# Side-chain preferences at a nanobody interface with an AraC-type domain

## The covered surface

The binder covers a patch of loops and short strand segments on an AraC-type arabinose-binding/dimerisation domain-containing protein from Coprobacillaceae. It is a 124-residue nanobody, numbered sequentially rather than by an antibody scheme. All structures and outcomes here are computed, and none rests on a binding measurement.

Target sequence: MIQSFDLYSKNPNLNTDFPILILDVNHDYCIPKRSHFHELHWHDEIQIIYVLKGHITVSTLQQNITVHEKQAIFINSKVLHIIKDSVHGHYRTYLIPLNCLLF

Starting binder: QVQLVESGGGLVQAGGSLRLSCAASGRISSTYLMGWFRQAPGKEREFVAAINWGSGNTYYADSVKGRFTISRDNAKNTVYLQMNSLKPEDTAVYYCAALNVLRLSSYGIEFDYWGQGTQVTVSS

Computed backbone of the complex, before any changes:
């Protein structure tokens, strides 16, 4: 498949027993270690972000939303977005494949 | 540098259709996101639709999904917005915009190039 610059982010956990991707990001230090998580992109998974400390800004084509400590945001499947860290931002993000929601 | 010129605006009755065009001067590479925004009197500018120039992927605001279609013609360096089933609330100045996604080290998603706008008026 030819990949032009389409901004797609592939979930490496697809086709595993636990396809949910969970990242803990503290001031751009990501556990488990990943690159490119902070760039403009889209993916097939829905995404929930919970801010543990500080704040982040989530930007989409429609809006910019600052998510504060102890708040969460939902990002729907295939929505183009970028997550901007600010000083001392610490968040967890959950990327959940749609087929996990068929219960 | 990119310059954008919109055309195709006008007056149309509710339920009607219009096709907007945005001609770009200068090089539009596969790293560009091209889009349409609109601003009604007394309201903030809002996103309508966007297309990734390279991949052809499209994005729509919820308020226009199923009624509007964004497309591109690479040979003419032009982006189109086909607007069907128009409603009075679609009345606005429509702006074409462009963004090079490789330059997104800035705060948020901010389009770098804007046209001067074309008026769309939908009467009841």
């Amino acid at each position: 498949m030819i990949q032009s610059f389409d901004l797609y982010s592939k979930n490496p956990n697809l086709n595993t027993d636990f396809p949910i991707l969970i990242l803990d990001v503290n001031h751009d230090y990501c556990i488990p270690k990943r690159s490119h998580f902070h760039e403009l992109h889209w993916h097939d998974e829905i995404q929930i972000i919970y801010v543990l400390k500080g704040h982040i800004t989530v930007s989409t084509l429609q809006q910019n939303i600052t998510v504060h400590e102890k708040q969460a945001i939902f990002i729907n499947s295939k929505v183009l977005h970028i997550i901007k860290d600010s000083v001392h931002g610490h968040y967890r993000t959950y990327l959940i494949p749609l087929n996990c929601l068929l219960f | 540098q990119v310059q954008l010129v919109e055309s195709g605006g006008g007056l149309v009755q509710a339920g009607g259709s219009l096709r907007l065009s945005c001609a770009a001067s200068g090089r539009i590479s596969s790293t560009y996101l091209m889009g349409w925004f609109r601003q009604a009197p007394g309201k903030e500018r809002e996103f309508v639709a966007a297309i990734n120039w390279g991949s052809g992927n499209t994005y729509y605001a919820d308020s226009v999904k199923g009624r509007f279609t964004i497309s591109r013609d690479n040979a003419k360096n032009t982006v189109y917005l086909q607007m069907n089933s128009l409603k009075p609330e679609d009345t606005a100045v429509y702006y074409c915009a462009a963004l090079n996604v490789l330059r997104l080290s800035s705060y948020g998603i901010e389009f770098d190039y804007w046209g001067q706008g074309t008026q769309v008026t939908v009467s009841s």

Initially, target F5, D6 and L7 meet the binder's three variable loops, CDR1 to CDR3. Binder I109 lies against target L40, S59, T60, L61 and I82, while binder F47, Y59 and F111 gather around target L61. Each variant is compared with the parent, the best design up to that point. All substitutions are in the binder.

## The target's N-terminal loop and the L61 patch

L33R+S55E is expected to weaken the complex greatly. In the parent, binder L33 in CDR1 grazes target L61 and L80, and S55 in CDR2 rests against target D6. The variant cannot be placed reliably. A charge beside leucines and an acid beside an aspartate are both plausible liabilities.

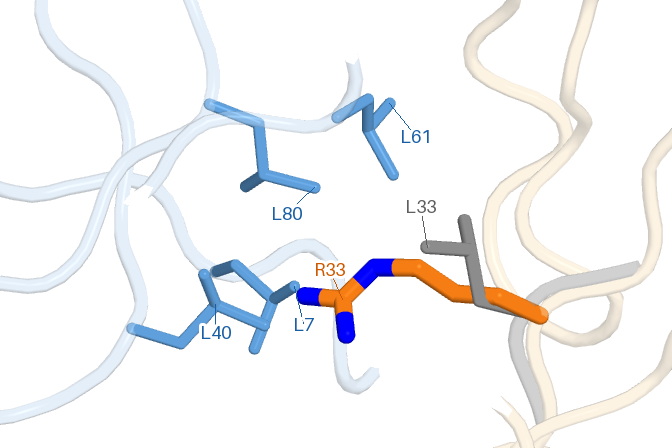
L33R overlaid on the earlier pose near target L7, L40, L61 and L80, with the old side chain gray, the new one orange and target residues blue. These views use one predicted model apiece and draw its polar contacts as dashes; the discussion ignores those that don't recur across predictions.

With N52T+G54L in CDR2, the binder plausibly binds worse, as modelled. Binder N52 hydrogen-bonds to the backbone of target F5, whereas T52 only brushes target L7. L54 gains contact with target F5 where glycine had no steady partner, but this may not repay the lost bond.

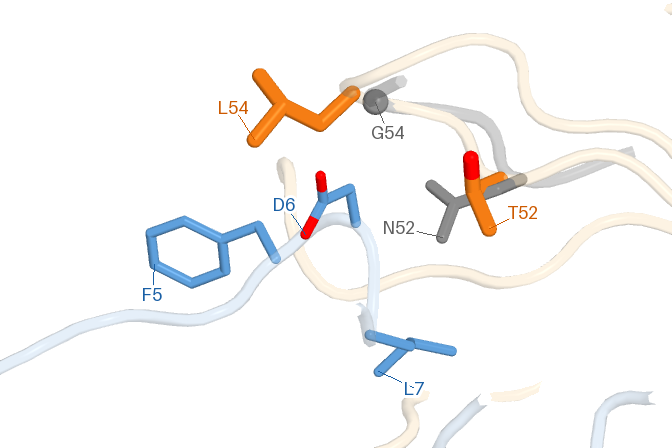
N52T+G54L with target F5, D6 and L7.

The Y59G+L104R change sharply decreases predicted affinity. Binder Y59 in CDR2 lies against target L61 and L80, and L104 in CDR3 against target L40. No dependable pose emerges, perhaps because one nonpolar contact loses its side chain and the other acquires a charge.

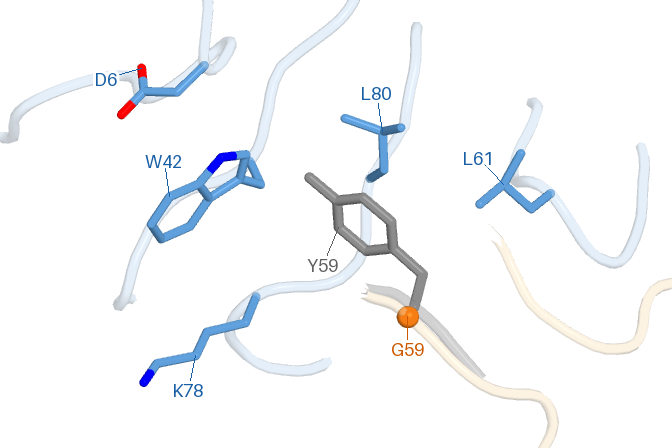
Y59G overlaid on the earlier pose near target D6, W42, L61 and L80.

Calculations indicate that S55G+V101F strongly disfavors complex formation. Binder G55 only skims target F5 and D6, loosening the contact serine made with D6. In CDR3, F101 keeps valine's contact with target L7 and also reaches target I2. The lost serine or the bulkier ring could be responsible.

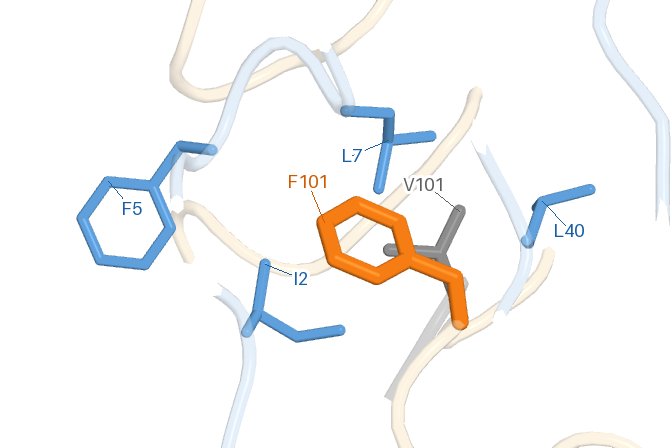
V101F with target I2, F5, L7 and L40.

N57M+I109Y is predicted to leave the complex much weaker. Binder N57 in CDR2 is marginal, just reaching target D6 and W42, but I109 is nestled among target L40, S59, T60, L61 and I82. The variant has no credible placement, and tyrosine may be too large for that site.

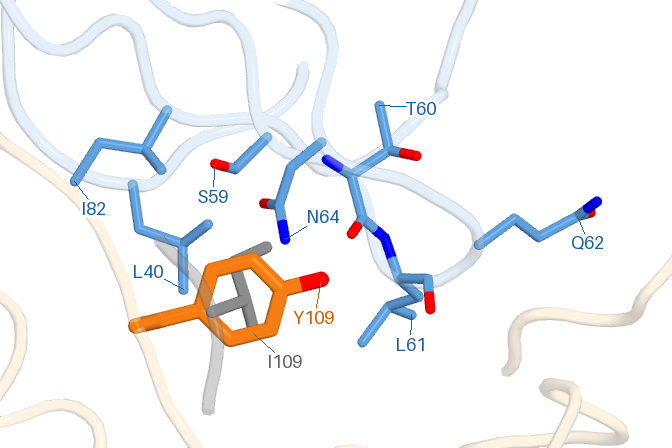
I109Y overlaid on the earlier pose near target L40, S59, T60, L61 and I82.

With T31I+Y59K in place, modelled binding is far poorer. The parent sets T31 of CDR1 against target F5 and Y59 against target L61 and L80, but the variant's position is unresolved. Isoleucine seems a reasonable neighbour for phenylalanine, so suspicion falls more on exchanging the tyrosine ring for a charged chain.

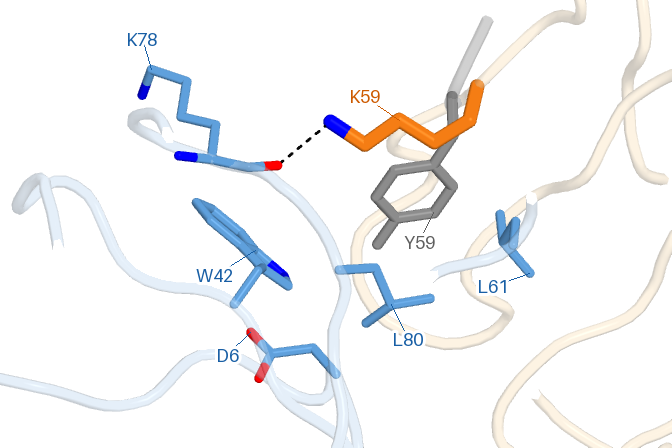
Y59K with target D6, W42, L61 and L80.

## Contacts along CDR3 and its neighbours

Within CDR3, L102M+L104P leaves predicted affinity about the same. Binder residue 102 shifts from target F5 to target M1, and P104 gives up leucine's steady contact with target L40. Neither original contact appears indispensable, so the earlier loss with L104R is unlikely to reflect the missing leucine alone.

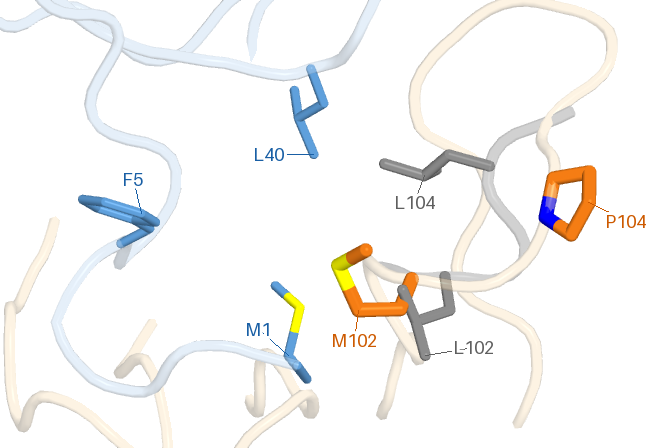
L102M+L104P with target M1, F5 and L40.

By calculation, L33A+S55L heavily disfavors the complex, and no trustworthy pose results. Alanine shortens a binder side chain that lightly touched target L61 and L80, while leucine puts nonpolar bulk where serine met target D6. Either could disturb the fit.

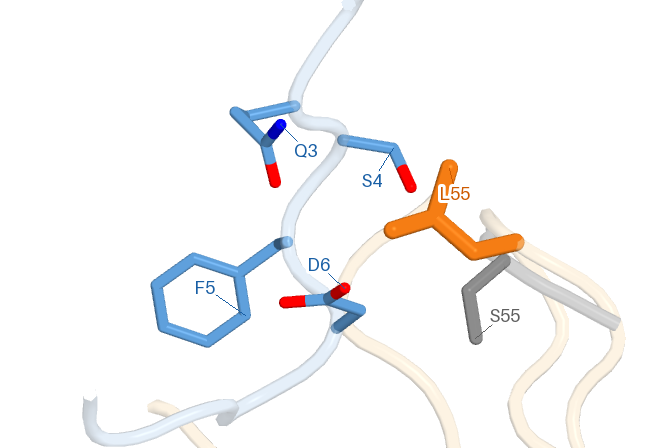
S55L overlaid on the earlier pose near target Q3, S4, F5 and D6.

G108I+F111Y, both in CDR3, is expected to strengthen the complex. Binder I108 settles against target S59 and K84, which glycine scarcely reached, while Y111 has less contact with target L61 than phenylalanine did. Binder Y107 also gains contact with target K84, and I109 forms a backbone hydrogen bond to target S59. Closer seating of the loop on the strands may explain the gain, though neither substitution is isolated. This variant becomes the parent.

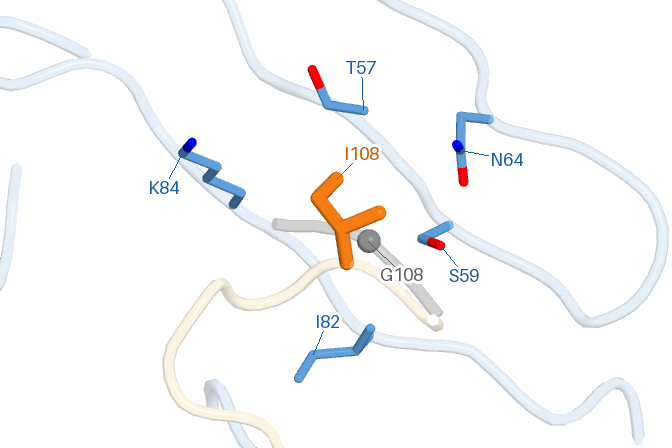
G108I with target T57, S59, N64, I82 and K84.

With V101E+L104R, the model suggests far worse binding and finds no reliable arrangement. In this parent, binder V101 contacts target L7 and L40, and L104 also meets L40. Placing charges against these leucines probably costs hydration without supplying a polar partner.

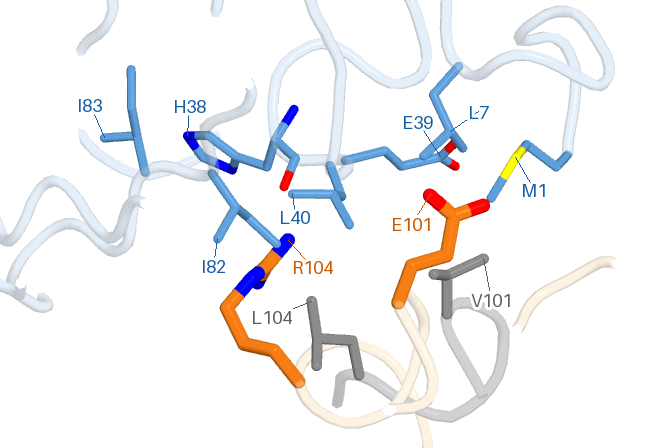
V101E+L104R overlaid on the earlier pose near target L7, H38, E39, L40 and I82.

The L104Y+Y107F change markedly lowers predicted affinity. Binder Y104 leaves target L40 and only grazes target I82. F107 keeps target K84 but loses tyrosine's contacts with target H38 and I82. Binder V101 also parts from target L40, and I108 from target K84, suggesting that the whole loop sits differently.

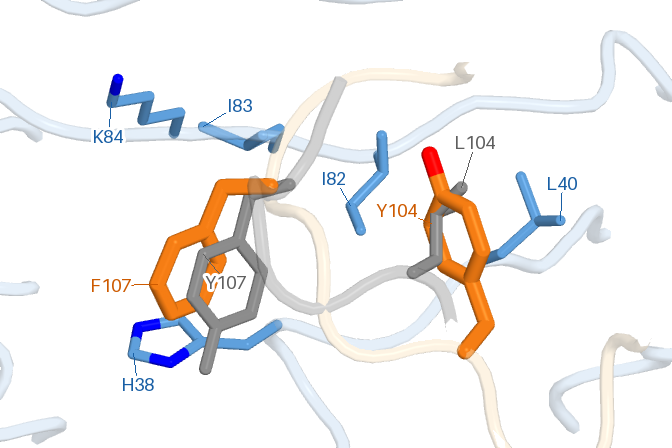
L104Y+Y107F with target H38, L40, I82 and K84.

## CDR2 and the target strands

Calculations show S55D+Y59L strongly disfavoring complex formation, with the binder's placement left uncertain. Aspartate at binder position 55 may repel target D6. Leucine at 59 remains hydrophobic, but may not cover target L61 and L80 as the flat tyrosine ring does.

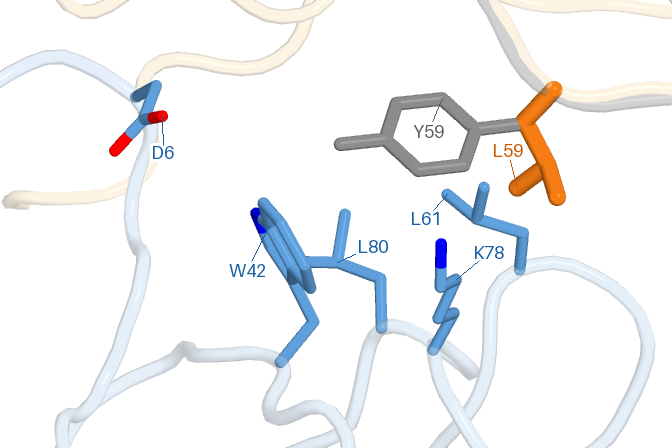
Y59L overlaid on the earlier pose near target D6, W42, L61 and L80.

A50V+Y107V is expected to weaken the complex substantially. Binder residue 50 in CDR2 only brushes target L61, before and after. V107 trades tyrosine's contacts with target H38, I82 and K84 for glancing ones with target T57, S59, K84 and S86. Binder Y59 loses its hold on target L61, and I108 on target S59 and K84, so the disturbance appears to spread.

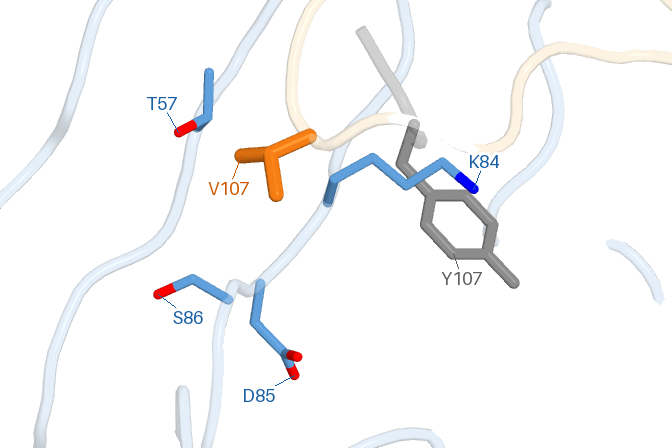
Y107V with target T57, K84, D85 and S86, the old binder overlaid on the new pose.

With Y107G+I109L, the binder is modelled to bind worse. Binder G107 makes only faint contacts around target K84. L109 retains target L40, T60 and L61 but loses the packing and backbone hydrogen bond at target S59, from which binder I108 also withdraws. Isoleucine's branching near the backbone may help hold this strand-like arrangement.

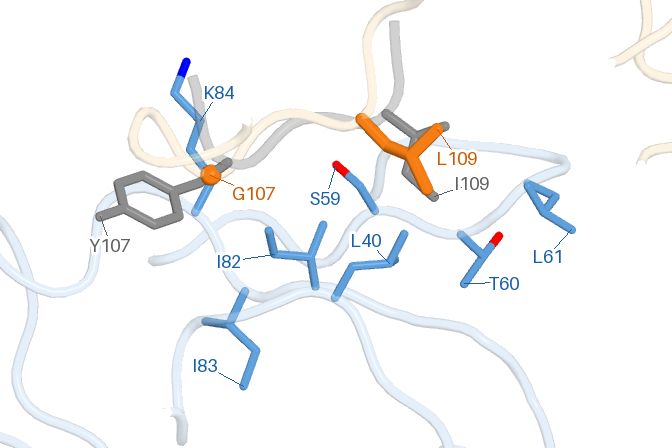
Y107G+I109L with target L40, S59, T60, L61, I82 and K84.

## The rim at target F5, H38 and D85

The S30K+S106G change increases predicted affinity. In CDR1, K30 lies against target F5, which serine hardly reached, plausibly using its hydrocarbon stem. In CDR3, G106 forms backbone-to-backbone hydrogen bonds with target H38 and D85, replacing serine's slight contact with target K84. Glycine may let the main chain approach more closely, but the two contributions are not separated. Both substitutions pass into the new parent.

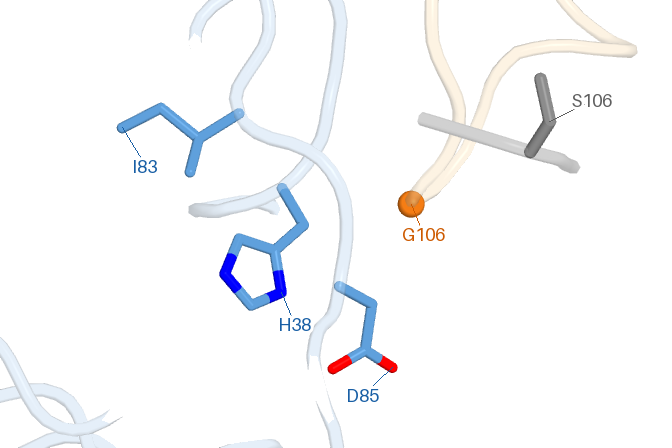
S106G with target H38, I83 and D85, the old binder overlaid on the new pose.

Calculations indicate that S55W+Y107L strongly disfavors the complex, which has no well-defined pose. Tryptophan may crowd the place where binder S55 meets target D6. Binder Y107 now only skims target I82 and K84, so any cost of replacing it may be indirect.

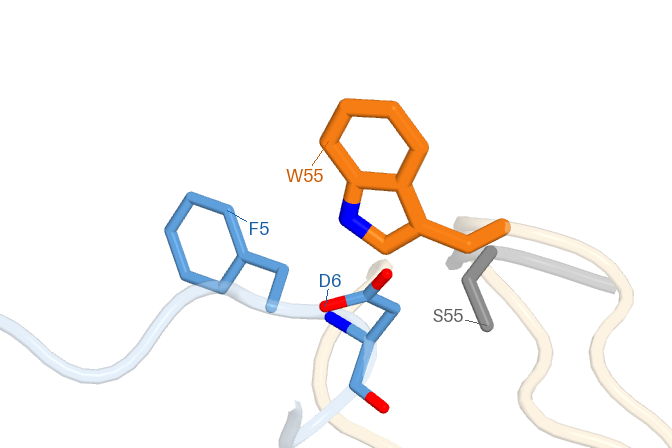
S55W with target F5 and D6.

S55Y+Y107L is expected to weaken the complex greatly. Binder Y55 lies against target F5 and D6, and L107 against target K84. However, binder G106 loses its hydrogen bond to target H38, and I108 its contact with target K84. New contacts at the substituted sites seem to come at the expense of the seating of CDR3.

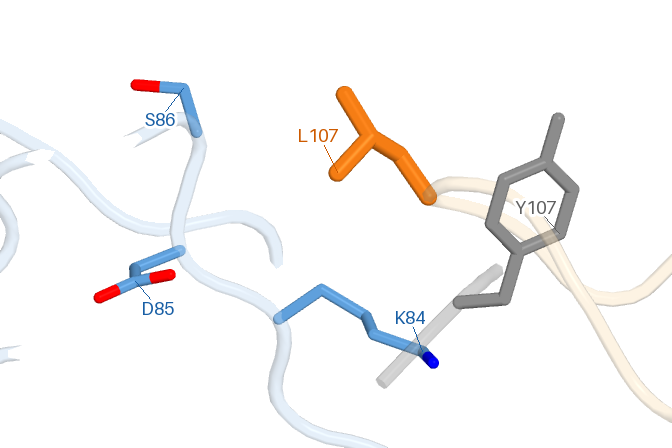
Y107L with target K84, D85 and S86.

With Y59R+I109L, modelled binding is far worse and the pose is indeterminate. Arginine brings a charge to target L61 and L80, while leucine alters the residue that spans target L40, S59 to L61 and I82. I109L retained a pose in an earlier variant, hinting that Y59R contributes, although the parent and partner substitution differ.

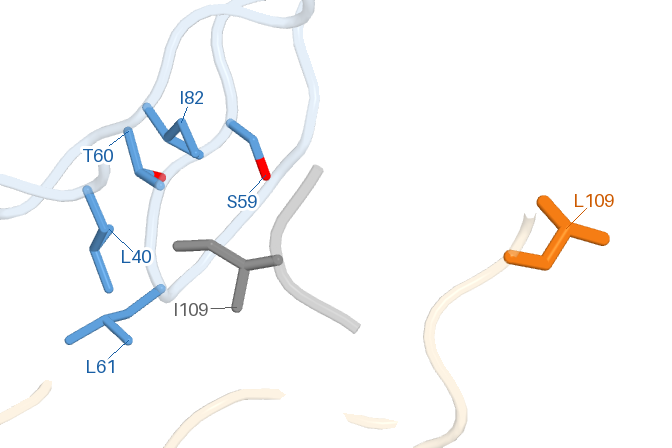
I109L overlaid on the earlier pose near target L40, S59, T60, L61 and I82.

The G54N+S105L change decreases predicted affinity. Binder N54 in CDR2 meets target F5 more fully than glycine did. L105 in CDR3 rests on target H38, where serine brushed H38, E39 and I82, and binder L102 gains target I2. These contacts do not explain the loss. Both variants replacing G54 fare worse, so its backbone freedom may matter.

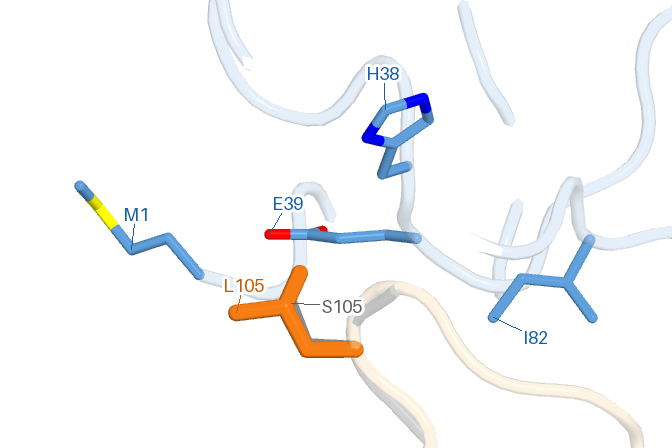
S105L with target M1, H38, E39 and I82.

## The resulting interface

The best design carries S30K+S106G+G108I+F111Y. It is predicted to bind far better than the starting binder, with moderate confidence in the modelled interface.

Final binder: QVQLVESGGGLVQAGGSLRLSCAASGRISKTYLMGWFRQAPGKEREFVAAINWGSGNTYYADSVKGRFTISRDNAKNTVYLQMNSLKPEDTAVYYCAALNVLRLSGYIIEYDYWGQGTQVTVSS

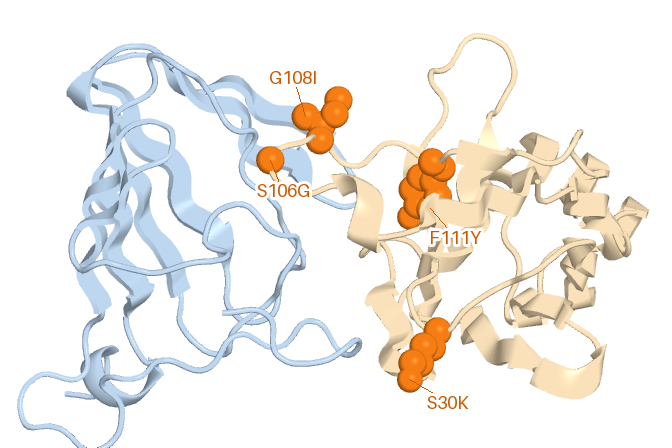
The final complex, with the target pale blue, the binder pale orange and side chains that differ from the start as orange spheres.

## What the target wants from a binder

The predictions favor a nonpolar core with backbone hydrogen bonds around it. Because every variant changes two residues, single-position preferences remain inferences.

At the centre, they favor isoleucine at binder 109, spanning target L40, S59 to L61 and I82 and hydrogen-bonding to S59. Isoleucine at binder 108 extends the contact to target N64 and K84. Target L61 and L80 suit tyrosine at binder 59, while framework F47, never varied, covers target L61 and Q62. Binder V101 and L104 supply aliphatic cover for target L40, although proline at 104 is tolerated alongside L102M.

At the edges, the predictions favor glycine at binder 106, bonding to the backbone of target H38 and D85, and retention of binder Y107. The target's N-terminal loop suits binder K30 against F5, N52 bonding to the F5 backbone, a flexible G54 and a small, polar S55 beside D6. Binder Y111 accompanies a predicted gain but has no clear contact role.

The predictions argue against charges facing the target's leucines, acids or bulky groups beside target D6, and replacement of binder Y59 or I109. They also discourage added bulk that gains a peripheral contact while loosening CDR3.